# Substitutions in an antibody Fv designed against a Flavobacteriaceae nucleotidyltransferase

The target was a nucleotidyltransferase from Flavobacteriaceae, or possibly one domain of it: MNPEINKIIIETLLPIEPKQIAVFGSYARGEMTEESDIDVLYDFKKCISLFDLVGMKLDLEERLKRKIDLVSKKGLKEWIKPFVMRDLNTIYEKD

The starting design was this antibody Fv: VH: EVQLVQSGAEVKKPGSSVKVSCKASGGSFSRLVYSWVRQAPGQGLEWMGGILPILGLTNYAQKFQGRVTITADESTSTAYMELSSLRSEDTAVYYCARPQTDSLSLFQPLDSWGQGTLVTVSS VL: NFMLTQPHSVSESPGKTVTISCTRSSGDINPRLLYWYQQRPGSAPTTVIYRADKRPSGVPDRFSGSIDSSSNSASLTISGLKTEDEADYYCQSVELSLGYIVFGGGTKLTVL

Predicted structure:
Amino acid sequence: MNPEINKIIIETLLPIEPKQIAVFGSYARGEMTEESDIDVLYDFKKCISLFDLVGMKLDLEERLKRKIDLVSKKGLKEWIKPFVMRDLNTIYEKD
Amino acid sequence: EVQLVQSGAEVKKPGSSVKVSCKASGGSFSRLVYSWVRQAPGQGLEWMGGILPILGLTNYAQKFQGRVTITADESTSTAYMELSSLRSEDTAVYYCARPQTDSLSLFQPLDSWGQGTLVTVSS
Amino acid sequence: NFMLTQPHSVSESPGKTVTISCTRSSGDINPRLLYWYQQRPGSAPTTVIYRADKRPSGVPDRFSGSIDSSSNSASLTISGLKTEDEADYYCQSVELSLGYIVFGGGTKLTVL
Repeated sequence: MNPEINKIIIETLLPIEPKQIAVFGSYARGEMTEESDIDVLYDFKKCISLFDLVGMKLDLEERLKRKIDLVSKKGLKEWIKPFVMRDLNTIYEKD
Repeated sequence: EVQLVQSGAEVKKPGSSVKVSCKASGGSFSRLVYSWVRQAPGQGLEWMGGILPILGLTNYAQKFQGRVTITADESTSTAYMELSSLRSEDTAVYYCARPQTDSLSLFQPLDSWGQGTLVTVSS
Repeated sequence: NFMLTQPHSVSESPGKTVTISCTRSSGDINPRLLYWYQQRPGSAPTTVIYRADKRPSGVPDRFSGSIDSSSNSASLTISGLKTEDEADYYCQSVELSLGYIVFGGGTKLTVL
């Protein structure tokens, strides 16, 4: 994993006061290509508006120059959880 | 640096509508939030709403919901704010504002402001 | 929704230091979403502090910002006051659940 990419992800999401930020998928496995998305899972203390969420996604995409999939931990469906958790690498956590 | 140029001052009668334009130059337009902020004479700043032009996604302060419409025209790099059912208390300077071009987050200060548009509502 | 409360006015002499408070009414104050603006008469606001304590390029270092979590407030401090600092000052934050920008009521700084 790239420390500069992780730093940008963390800094961009900190305003929503997350409990956890993690990466999964090809980026987390070290298999990222030039065309690959970066999959980011977050868990938060407070609800955030769609307006703010879209803004964060677009800011990350501009800074990282690739598509970003932001996934709420609370919004994960039960059938997809094993696939996300298999590759999950927590890059930020606050107790 | 981005420059925001607004349309000129207007005098309106109660019950009418006003539409103020905000033309951006010197930077990107579509991937930033444009906010509209008003200031009544001798009063503080009041956020009315904003738009993210690339998606046409709008958000309005509850006080103005139902009376304000914010739009954007990407082809002319122009944001618009229309306020309907005008009352005398809507007399104010109306500003458009946005973050700087090298910052795309909604969580950035409003660094670029238009010159303001005075709207006077009088009977 | 929360409100940001500022004193209506403050005054102080040239060369002295003034502090303008900004208190959040509900929910914890968020340093990453806390900004200060200066507005001189007849002009649009300009940013003097962002993310609670950072200065944009061109803002003198006599302008500083801080957070006091115990009082749920932010402060703008201006040291070495100059007559040109006479202006209205606004704090601003974001209501994340609704995506609203929230301004404080504003503080008129008079330099006597």

Every statement about binding comes from a prediction, and structures and outcomes alike were computed rather than measured.

## The CDR3 loops and the base of CDR-H2

Trial 1 combined H:G50F with H:L104D (H: and L: mark the binder's heavy and light chains, target residues have no prefix, and each chain is numbered sequentially). When it came to this pair, predicted binding got worse. H:G50 in CDR-H2 had only grazed F51, while H:L104 in CDR-H3 had rested against D59. The variant could not be placed reliably on the target. An aspartate might have repelled D59, or a phenylalanine might have overfilled the space beside F51, but neither was tested alone. The starting design remained the running best.

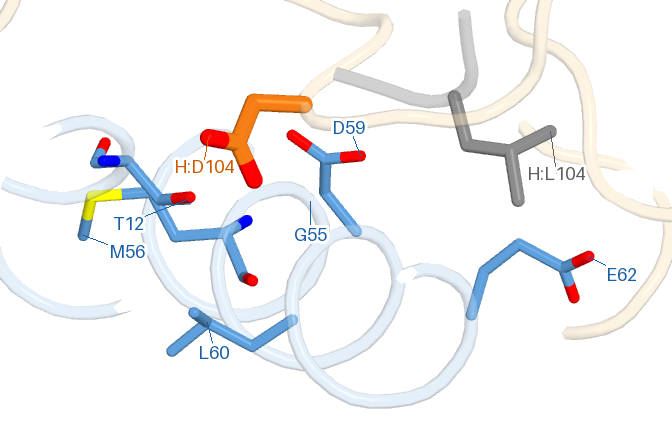
H:L104D laid onto the earlier design's pose, with the old side chain gray, the new one orange, and target residues including G55, D59 and E62 blue. Here and below, any dashes link polar atoms that lie close in one sampled model; a bond that most other predictions lack is treated as absent in the text.

Trial 2 made L:E95I in CDR-L3. Due to this substitution, the modelled interaction was undermined, and it was dropped. The glutamate had made only marginal contact with D52, and the variant's binding geometry was uncertain, so the contacts did not explain the loss.

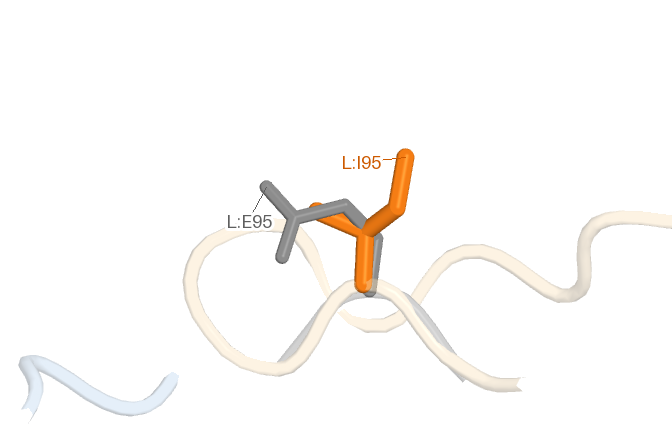
L:E95I, with no target residue near enough to be drawn.

Trial 3 introduced H:F107S in CDR-H3. This variant was expected to show weaker binding than the running best and was set aside. The phenylalanine had lain against P15, I16, D52 and M56, bridging separate stretches of the target's sequence. No dependable model of the new complex emerged, but serine was probably too small and polar to cover this largely nonpolar patch.

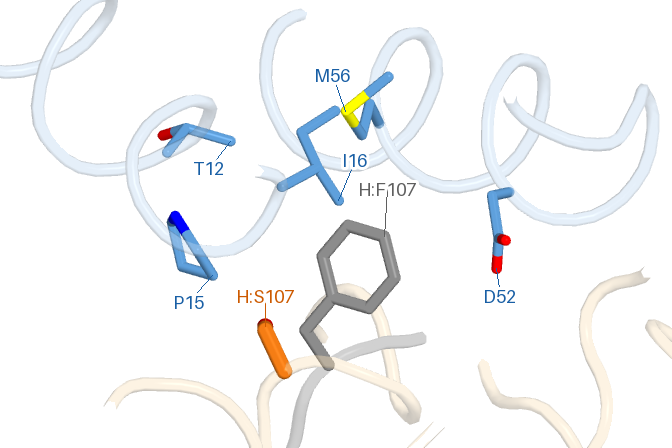
H:F107S with target residues T12, P15, I16, D52 and M56.

Trial 4 tested L:G99Y in CDR-L3. Next to the running best, the variant was predicted to bind worse. The glycine had sat just within reach of S49, F51 and D52, and the tyrosine's placement was unresolved. A large ring may not have fitted there, or the loop may have needed a backbone shape that glycine adopts easily. Glycine was retained.

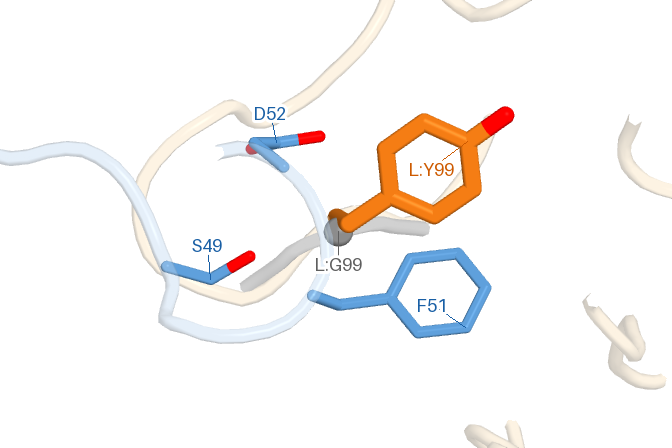
L:G99Y beside target residues S49, F51 and D52.

## The heavy chain along the L50–E62 helix

Trial 5 paired H:L57M with H:L104A. When it came to these substitutions, predicted binding got far better. In CDR-H2, H:M57 kept the leucine's contacts with F51 and V54 and also reached L50. In CDR-H3, where H:L104 had leaned on D59, the alanine settled against G55 and L58 and hydrogen-bonded to D59 through its backbone. Nearby, H:S103 gained a hydrogen bond to D59 and H:S105 met G55, although H:L52 lost its packing against L58.

The smaller side chain plausibly let CDR-H3 approach the helix at G55, where the target has no side chain in the way, while the flexible methionine extended the nonpolar contact. The credit could not be divided between them. Both were carried forward in the new running best.

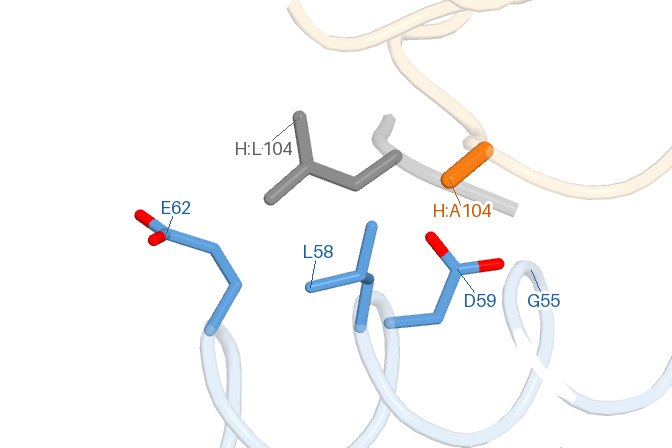
H:L104A with target residues G55, L58, D59 and E62.

## CDR-L1 around P15

Trial 6 made L:L33W. Due to this substitution, the predicted interaction was severely undermined. The leucine had rested on the ring of P15, whereas the variant yielded no trustworthy bound arrangement. Tryptophan is also hydrophobic, so its size and rigid shape were the likelier problem. Leucine stayed.

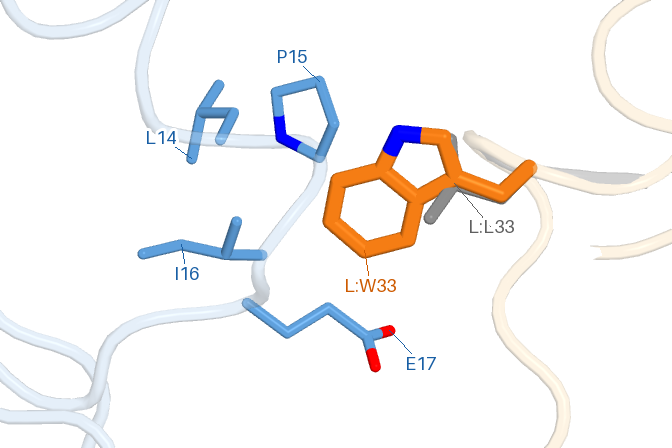
L:L33W laid onto the earlier design's pose, with target residues L14, P15, I16 and E17.

Trial 7 introduced L:R32L at the neighboring position. This variant was expected to show stronger binding than the running best, and it took that place. Like the arginine, the leucine lay against L14 and P15, and it presumably suited these nonpolar residues better because it covered them without bringing a charge. H:S105 also gained a hydrogen bond to D59, so part of the benefit may have arisen elsewhere in the interface.

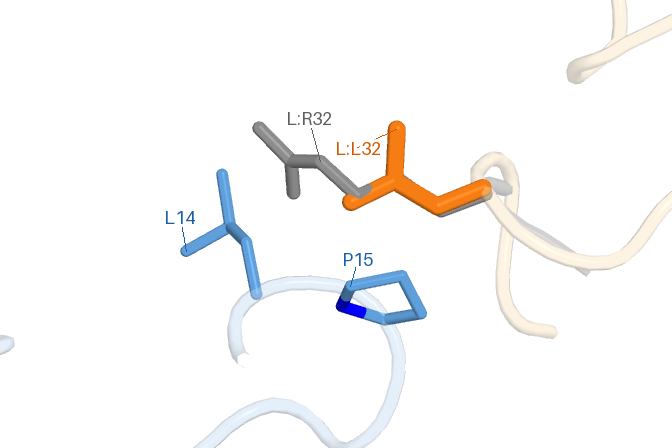
L:R32L beside target residues L14 and P15.

Trial 8 tested L:L33Y. Next to the running best, the variant was predicted to bind far worse and was discarded. Once again, replacing the leucine that met P15 left the complex without a reliable model. Taken together, tyrosine and tryptophan suggested that this site accommodated a compact aliphatic side chain much more readily than a large aromatic one.

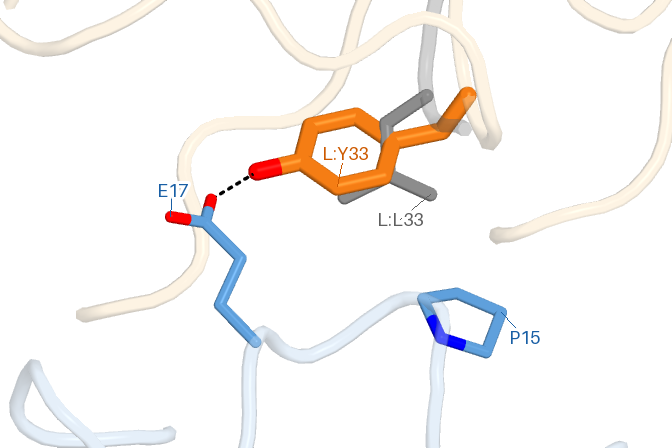
L:L33Y beside target residues P15 and E17.

## The loops facing C47 through E62

Trial 9 made H:L55K in CDR-H2. When it came to this substitution, computed binding stayed about where it was, and the running best stood. Both leucine and lysine lay against L58. Lysine carries its charge at the end of a hydrocarbon stem, which could have stood in for the leucine while the amino group stayed in water.

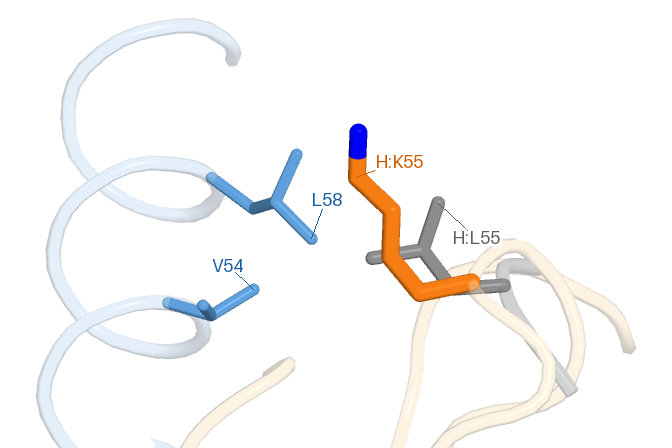
H:L55K with target residues V54 and L58.

Trial 10 introduced L:S97N in CDR-L3. The substitution left the modelled interaction essentially undisturbed and was not kept. Serine had only brushed C47 and S49, while the longer asparagine formed a hydrogen bond to the backbone of C47. Such a bond replaces bonds to water, which may be why it brought no clear gain.

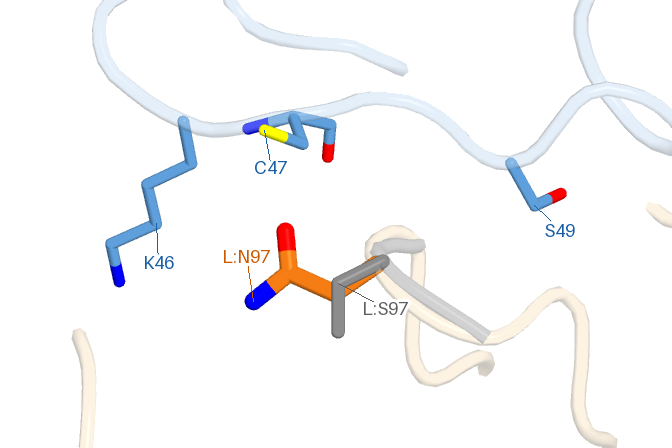
L:S97N with target residues K46, C47 and S49.

Trial 11 tested H:L52I in CDR-H2. This variant was expected to show stronger binding than the running best. By this stage the leucine had only slight contact with V54 and L58, whereas the isoleucine fitted against F51. The two side chains are isomers, so shape was the likely cause: branching closer to the backbone appeared to bring nonpolar surface up to the aromatic ring. The variant became the running best.

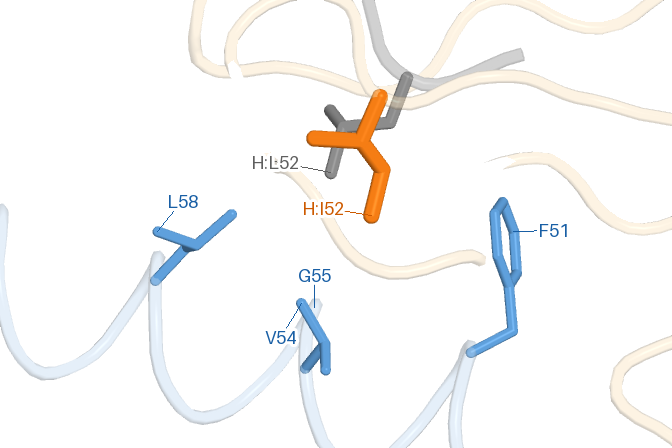
H:L52I among target residues F51, V54, G55 and L58.

Trial 12 made H:R31N in CDR-H1. Next to the running best, the variant was predicted to bind about equally well. Arginine had formed a hydrogen bond to the backbone of L58 and a salt bridge with E62, while asparagine scarcely reached either residue. The cost of desolvating and ordering the long arginine may have offset what those bonds offered. The substitution was not adopted.

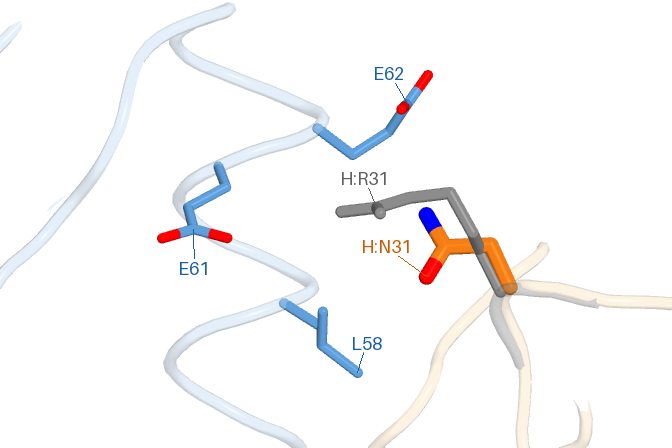
H:R31N with target residues L58, E61 and E62.

Trial 13 introduced H:I51V in CDR-H2. When it came to this loss of a single carbon, predicted binding stayed roughly where it was. Both side chains lay at the limit of contact with F51, so there was probably little at the interface to gain or lose. The running best kept its isoleucine.

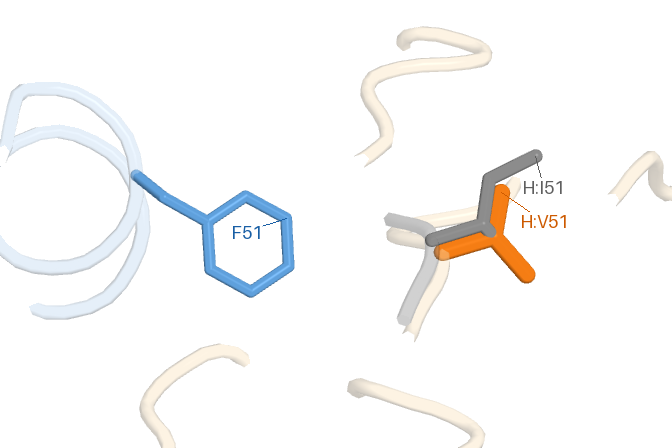
H:I51V near target residue F51.

## The surfaces at L14 and F51

Trial 14 tested L:L32F in CDR-L1. With this substitution, the computed interaction was largely undisturbed. Phenylalanine preserved the leucine's contacts with L14 and P15 and extended to E17, which also gained a hydrogen bond from L:N30. Since these additions brought no clear benefit, uncharged cover for L14 and P15 seemed to be what mattered at this position. Leucine was retained.

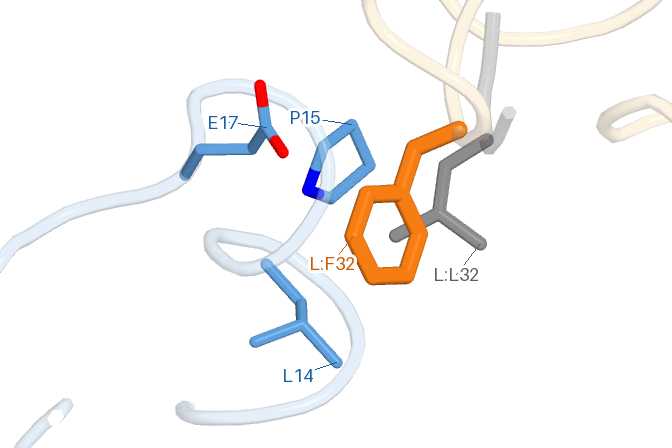
L:L32F with target residues L14, P15 and E17.

Trial 15 made H:N59F in CDR-H2. This variant was expected to show far weaker binding than the running best and was rejected. Both asparagine and phenylalanine sat against F51, but the variant lost a hydrogen bond between the backbone of L:G99 and S49. The larger ring may have disturbed the seating of CDR-L3, although that lost bond need not explain so large a drop.

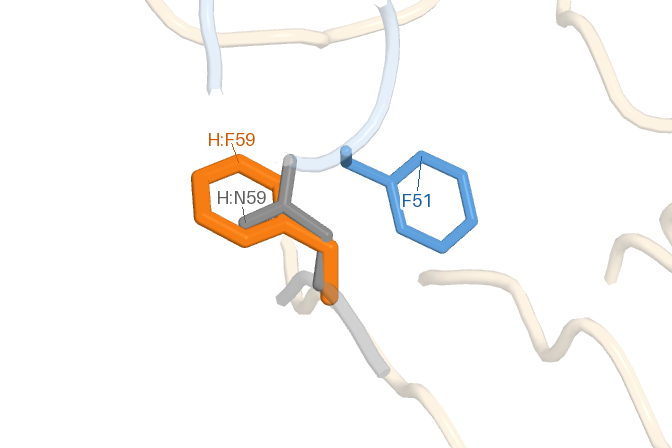
H:N59F beside target residue F51.

## The whole interface

The best design overall came from trial 11 and carried H:L52I, H:L57M, H:L104A and L:R32L. It was predicted to bind far better than the starting design, and its interface was modelled with confidence.

Its sequence was: VH: EVQLVQSGAEVKKPGSSVKVSCKASGGSFSRLVYSWVRQAPGQGLEWMGGIIPILGMTNYAQKFQGRVTITADESTSTAYMELSSLRSEDTAVYYCARPQTDSASLFQPLDSWGQGTLVTVSS VL: NFMLTQPHSVSESPGKTVTISCTRSSGDINPLLLYWYQQRPGSAPTTVIYRADKRPSGVPDRFSGSIDSSSNSASLTISGLKTEDEADYYCQSVELSLGYIVFGGGTKLTVL

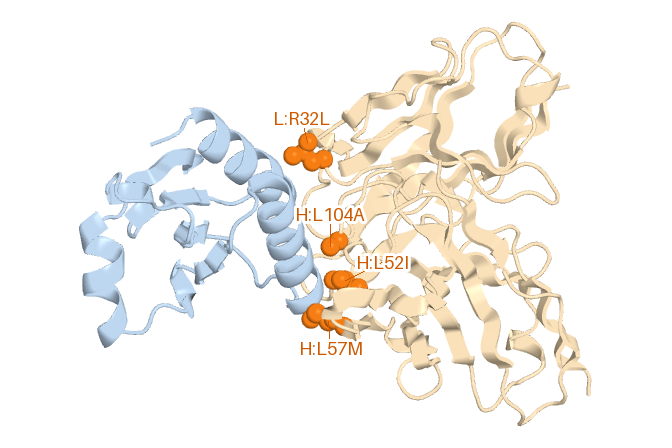
The whole final complex, with the target pale blue, the binder pale orange, and the side chains that differ from the start as orange spheres.

Along the target's L50–E62 helix, the predictions favored a mostly aliphatic surround for F51, made of H:V33, H:I52, H:M57 and H:L106 together with the modestly sized H:N59. Alongside H:M57, they favored a small residue opposite G55, H:A104, whose backbone joined H:S103 and H:S105 in hydrogen bonding to D59.

Around P15, they favored the aromatic H:F107, the compact L:L33, and a nonpolar side chain at L:32, where leucine and phenylalanine served about equally. In CDR-L3, L:L96 covered I16, and its backbone and that of L:G99 held S49.

The predictions argued against bulky aromatics at L:33, L:99 and H:59, against serine at H:107 or isoleucine at L:95, and against the pairing of H:G50F with H:L104D. Polar contacts gained at C47 or E17, or lost at E62, made little difference. Above all, they favored nonpolar side chains sized and shaped for the surfaces around F51 and P15, with CDR-H3 lying close against the helix.